Engineer: The target is a DUF882 domain-containing protein from Oscillospiraceae.

Target sequence: MDVKVYSLAADGDKYLTPHFQVKEFRCRDGSDVVLIHEQLPWDLESIRYQASQEHGKGKEIPLIINSGYRTVAYNSTLKNASKHSQHLYGYAADIHMPGVSIKDLKRYARNVSPNHGGVGVYGSFLHFDKRETKADWTG

Starting minibinder: MSFDDLTDEEKDEIYDYVVNTLLTPEERKEFEEMERTGKIPKRIDRIQLAFVREMIKMVRAKQ

Analyst: All the structures and effects discussed here are computed predictions, judged at the binding interface, with nothing measured.

Engineer: What does the first round, S2Y/I44F, do to the binder?

Analyst: It comes out far behind the starting design in the prediction. In that parent, binder Ser2 hydrogen-bonds to target Asp2, and Ile44, in the binder's third helix, rests against target Ser31. With aromatic rings at both positions, no reliable binding arrangement emerges. Crowding is plausible, but this pair cannot show where.

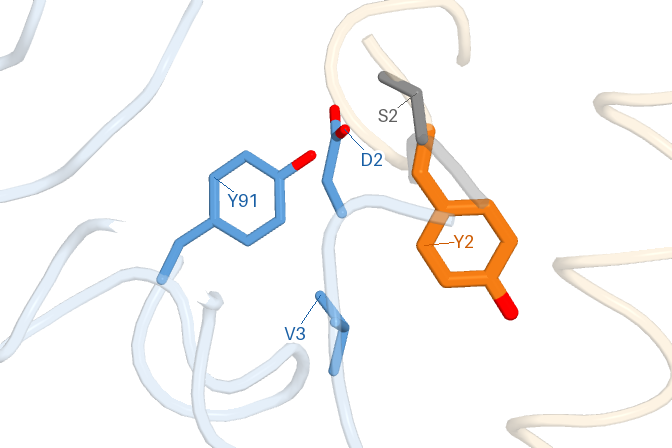
S2Y near target Asp2, Val3 and Tyr91, with the old side chain gray, the new one orange and target residues blue. These views use one predicted model apiece and draw its polar contacts as dashes; the text goes by what most predictions agree on, which may be fewer bonds.

Engineer: And S2Y by itself?

Analyst: It is predicted to bind more weakly. Tyrosine in the binder's opening loop gives up serine's hydrogen bond and only grazes target Asp2 and Tyr91. Farther away, binder Ile44 loses target Ser31, and binder Gln48 loses target Val33. The setback is smaller than before, suggesting that I44F adds harm, at least alongside this change.

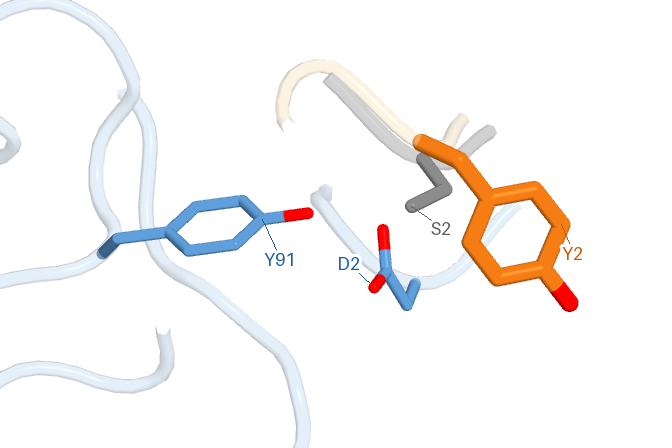
S2Y beside target Asp2 and Tyr91.

Engineer: How does F31S/I40T compare with the parent?

Analyst: It comes out behind in the prediction, and the binder shifts. Phe31, in its second helix, covers target Val72 and Ala73; serine keeps Ala73 and hydrogen-bonds to the target's Tyr74 backbone. Binder loop residue Ile40 touches target Asp29, whereas threonine hydrogen-bonds to the backbone from Asp29 to Ser31. Binder Asp12 also loses its salt bridge to target Lys83. The new polar contacts apparently do not repay these losses.

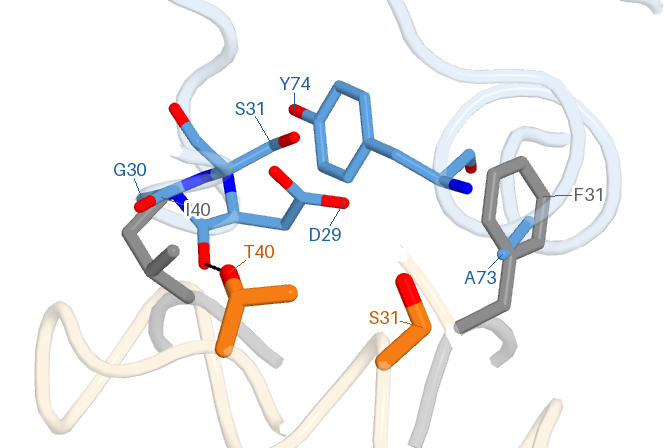
F31S/I40T near target Asp29, Gly30, Ser31, Ala73 and Tyr74, with the old binder overlaid on the new pose.

Engineer: What about F3D/D45A?

Analyst: The pair is predicted to impair binding severely, and the binder has no dependable placement. The parent's loop residue Phe3 nestles against target Val3, Tyr89 and Tyr91, while its third-helix Asp45 hydrogen-bonds to target Ser31 and the Asp32 backbone. A charge replaces a hydrophobic ring, and alanine removes a hydrogen-bonding side chain. Either could be costly.

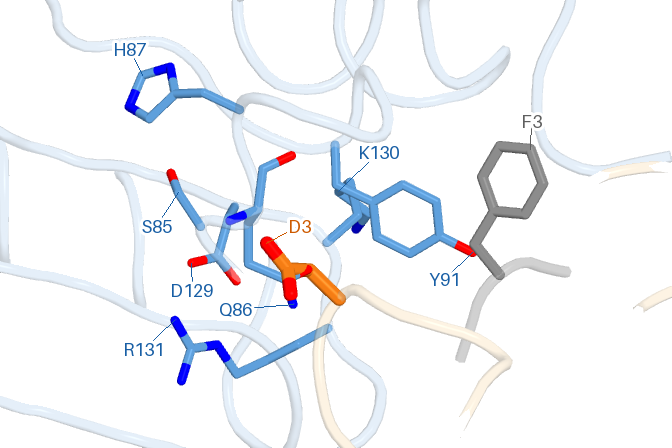
F3D overlaid on the parent's pose, near target Gln86, His87, Tyr91, Asp129 and Arg131.

Engineer: What happens with S2D/G38A?

Analyst: Predicted binding is much weaker, with the docking left uncertain. Aspartate in place of binder Ser2 could repel its former partner, target Asp2. Gly38, in a binder loop, only brushes target Thr77, but alanine might restrict a turn that needs glycine's flexibility. Both explanations are inferences.

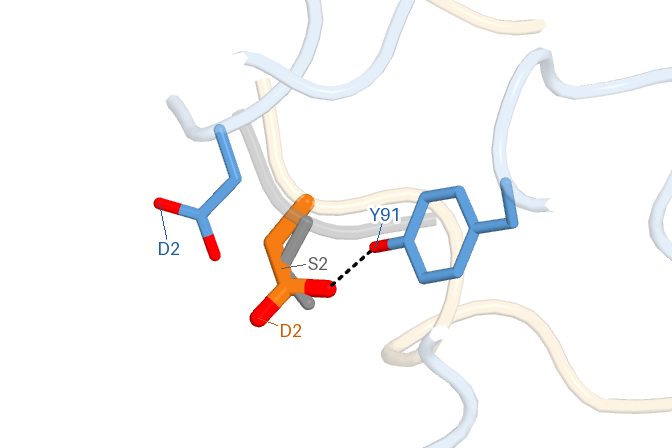
S2D beside target Asp2 and Tyr91.

Engineer: Where does Y15K/V52I land?

Analyst: Far behind the parent in the prediction. Tyr15, in the binder's first helix, lies against target Val72 and Lys83, and third-helix Val52 meets target Leu35. The variant has no trustworthy pose. Lysine would remove the ring and bring a positive charge near Lys83, while isoleucine might overfill the space beside Leu35.

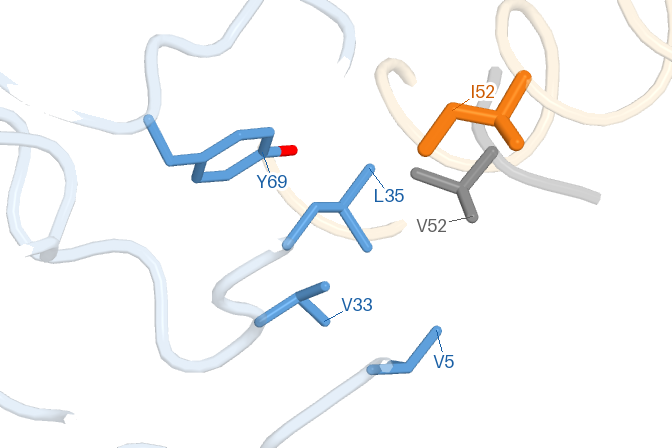
V52I near target Val5, Val33, Leu35 and Tyr69.

Engineer: How does D12E/F51M fare?

Analyst: It is predicted to bind far more weakly, and no convincing complex forms. The binder's first-helix Asp12 makes a salt bridge with target Lys83 and a hydrogen bond to His84. Glutamate keeps the charge, but its extra length may spoil that geometry. Methionine also replaces the ring of binder Phe51, which touches target Val72 from the third helix, so the cause stays unresolved.

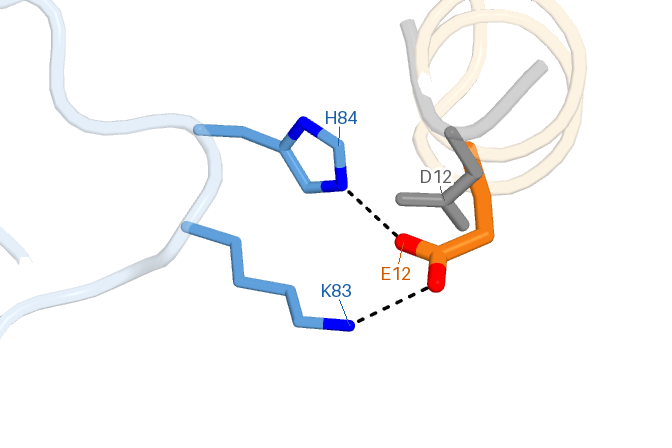
D12E beside target Lys83 and His84.

Engineer: What is the result of D4E/F51Y?

Analyst: These changes are predicted to impair binding. In the binder's opening loop, glutamate retains Asp4's contacts with target Tyr91 and Arg131, but trades a hydrogen bond to the target's Glu132 backbone for one to Gln86. Binder Tyr51 meets target Val72 just as phenylalanine does. The contacts offer no clear explanation.

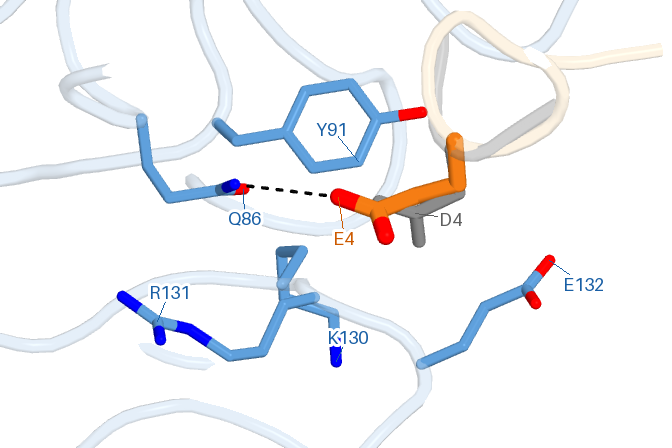
D4E among target Gln86, Tyr91, Lys130, Arg131 and Glu132.

Engineer: And F3Q/R60T?

Analyst: It falls a long way behind in the prediction, without a credible pose. Arg60, late in the binder's third helix, has no consistent target partner, so suspicion falls on losing binder Phe3. Glutamine, like aspartate earlier, seems poorly suited to the target's valine and tyrosines there, although neither replacement appears alone.

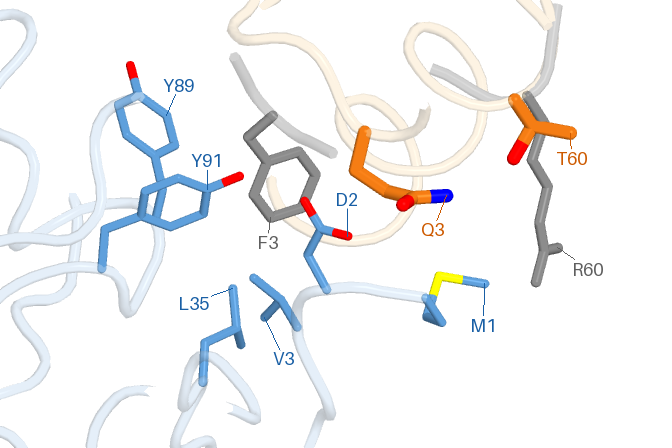
F3Q/R60T overlaid on the parent's pose, near target Met1, Val3, Leu35, Tyr89 and Tyr91.

Engineer: What does Q48M/F51I do?

Analyst: It comes out about level in the prediction. Gln48, in the binder's third helix, hydrogen-bonds to target Tyr69 and the Val72 backbone. Methionine loses those bonds and the contact with target Val33, but lies against Tyr69, Thr71 and Val72. Binder Ile51 hardly reaches Val72, and contacts around the opening loop rearrange. Nonpolar contact may compensate here, so neither those bonds nor the ring at 51 looks indispensable.

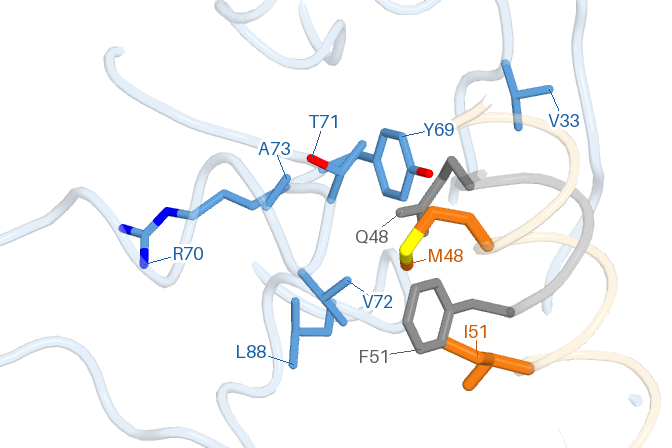
Q48M/F51I near target Val33, Tyr69, Thr71, Val72 and Leu88.

Engineer: What about the single change I44T?

Analyst: It is predicted to bind more weakly. Isoleucine sits against target Ser31, whereas the smaller, more polar threonine only skims Asp29 and Ser31. Binder Asp4 also loses contact with target Tyr91. Although this target loop is polar, it seems to favor a larger aliphatic neighbor.

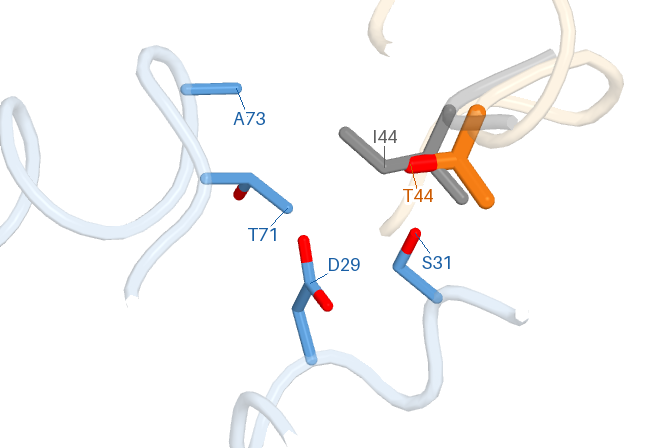
I44T near target Asp29, Ser31, Thr71 and Ala73.

Engineer: How does E35K/Q48E turn out?

Analyst: It comes out ahead in the prediction and becomes the parent. Glu35, in the binder's second helix, scarcely reaches target Ser76, but lysine settles against it. Binder Glu48 preserves glutamine's contacts with target Val33, Tyr69 and Thr71, along with its hydrogen bonds to Tyr69 and the Val72 backbone. The visible gain is at 35, yet both charges change, so neither position gets sole credit.

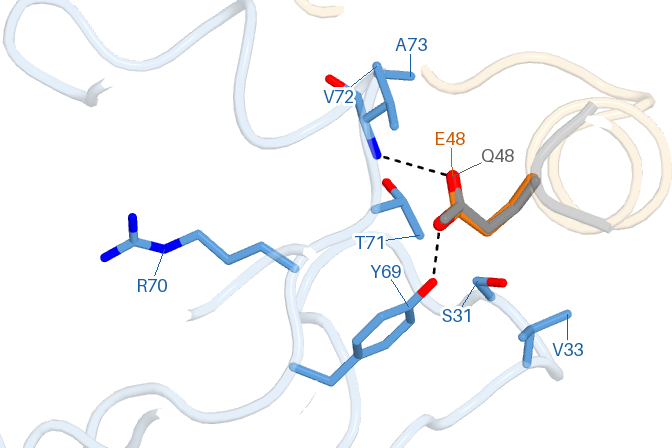
Q48E among target Val33, Tyr69, Arg70, Thr71 and Val72.

Engineer: On that parent, what does M1K/I44L do?

Analyst: It is predicted to improve binding, and both changes carry forward. Binder Leu44 reaches target Asp29 as well as Ser31, perhaps because it branches farther from the backbone than isoleucine. At the binder's tip, lysine only grazes target Met1 and Asp2, losing methionine's contact with the former and backbone hydrogen bond to the latter. Binder Val59 now meets target Met1, and the backbone bond to target Tyr91 passes from binder Phe3 to Asp4. Leucine is a plausible contributor, but its effect is not isolated.

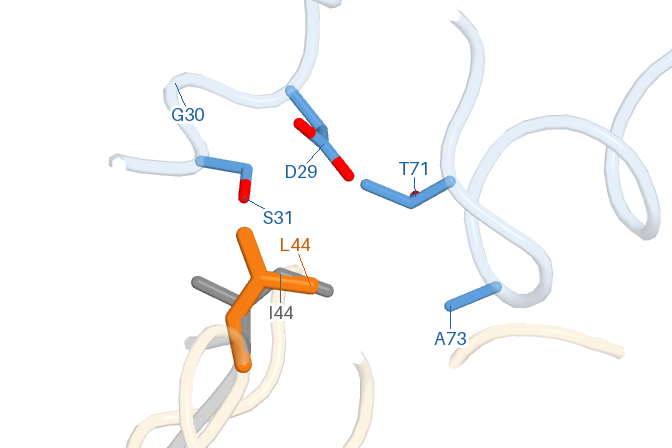
I44L near target Asp29, Gly30, Ser31, Thr71 and Ala73.

Engineer: And M55W?

Analyst: The variant is predicted to bind more tightly and takes over as parent. Met55, in the binder's third helix, touches target Tyr89. Tryptophan keeps that contact and extends to target Val72 and Leu88. Since this is the only change, the gain belongs to it, probably because the broad ring covers more of this hydrophobic patch.

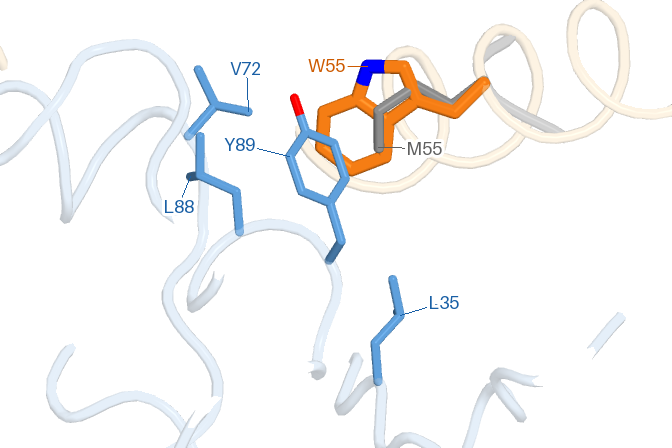
M55W among target Leu35, Val72, Leu88 and Tyr89.

Engineer: What comes of K35Q/F51V?

Analyst: It is predicted to impair binding greatly, leaving the binder's placement unresolved. In the parent, Lys35 meets target Ser76 and Phe51 meets target Val72. Glutamine removes the charge and shortens one side chain, while valine shrinks the other considerably. Isoleucine at 51 is tolerated alongside Met48, so loss of the ring need not be the whole explanation.

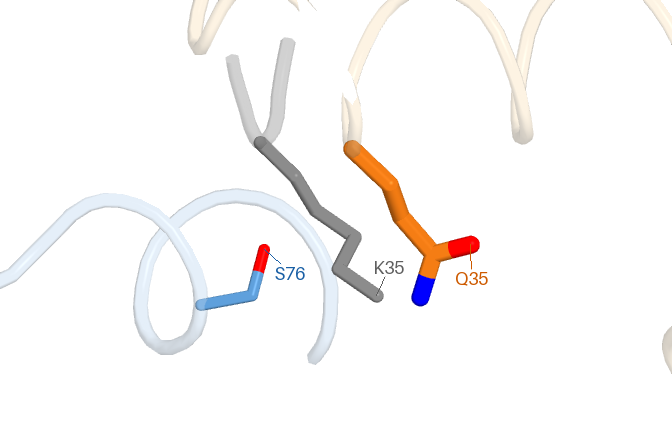
K35Q beside target Ser76.

Engineer: How about K35T/L44A?

Analyst: That variant comes out far behind in the prediction. Binder Thr35 loses lysine's contact with target Ser76, and binder Ala44 loses leucine's contacts with target Asp29 and Ser31. Neither finds a lasting replacement. Both seem too short, consistent with the earlier threonine at 44, though their separate costs are unknown.

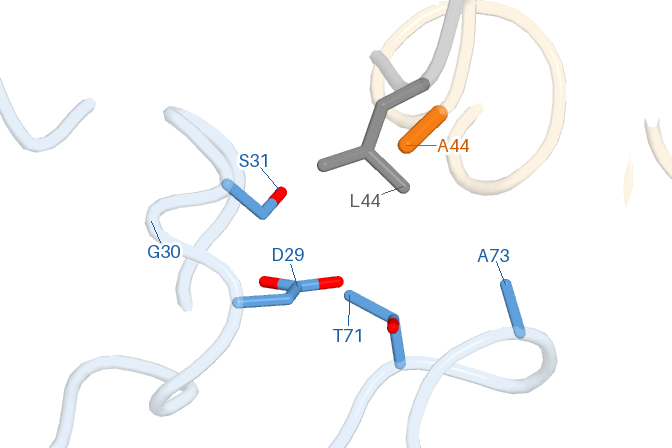
L44A near target Asp29, Gly30, Ser31, Thr71 and Ala73.

Engineer: Which design is best overall?

Analyst: The one carrying M1K/E35K/I44L/Q48E/M55W. It comes out far ahead of the start in the prediction, with a confidently modelled interface.

Final sequence: KSFDDLTDEEKDEIYDYVVNTLLTPEERKEFEEMKRTGKIPKRLDRIELAFVREWIKMVRAKQ

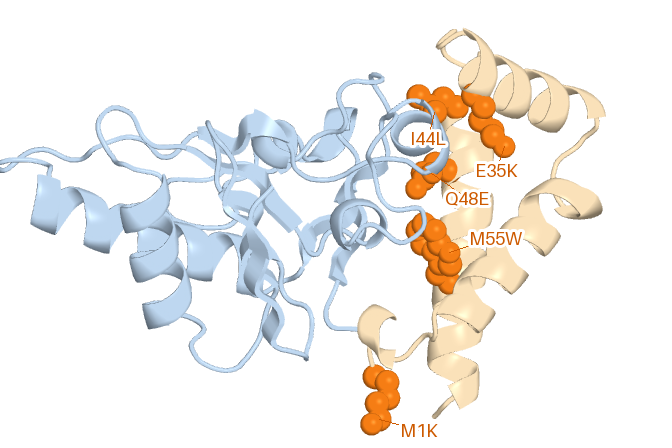
The final complex, with the target pale blue, the binder pale orange and side chains that differ from the start as orange spheres.

Engineer: What does this target want from a binder?

Analyst: The predictions favor generous hydrophobic coverage. Binder Phe3 lies against target Val3, Leu35, Tyr89 and Tyr91, and Trp55 spans target Val72, Leu88 and Tyr89. The binder's Tyr15, Phe31 and Phe51 surround target Val72, while its Leu49 and Val52 meet target Val33 and Leu35. Beside the target's Asp29 and Ser31, binder position 44 does best with a sizable aliphatic side chain such as leucine.

Among polar contacts, the favored design keeps a small serine at 2, Asp12 against target Lys83 and His84, and Asp45 bonded to target Ser31. Its long Lys35 reaches target Ser76, and its Glu48 bonds to target Tyr69 and the Val72 backbone, although methionine is tolerated there in one pairing.

The predictions argue most directly against tyrosine at binder position 2 and threonine at 44. Paired changes also caution against polar replacements for Phe3 or Phe31, shortening Lys35, alanine or phenylalanine at 44, and added negative charge near target Asp2.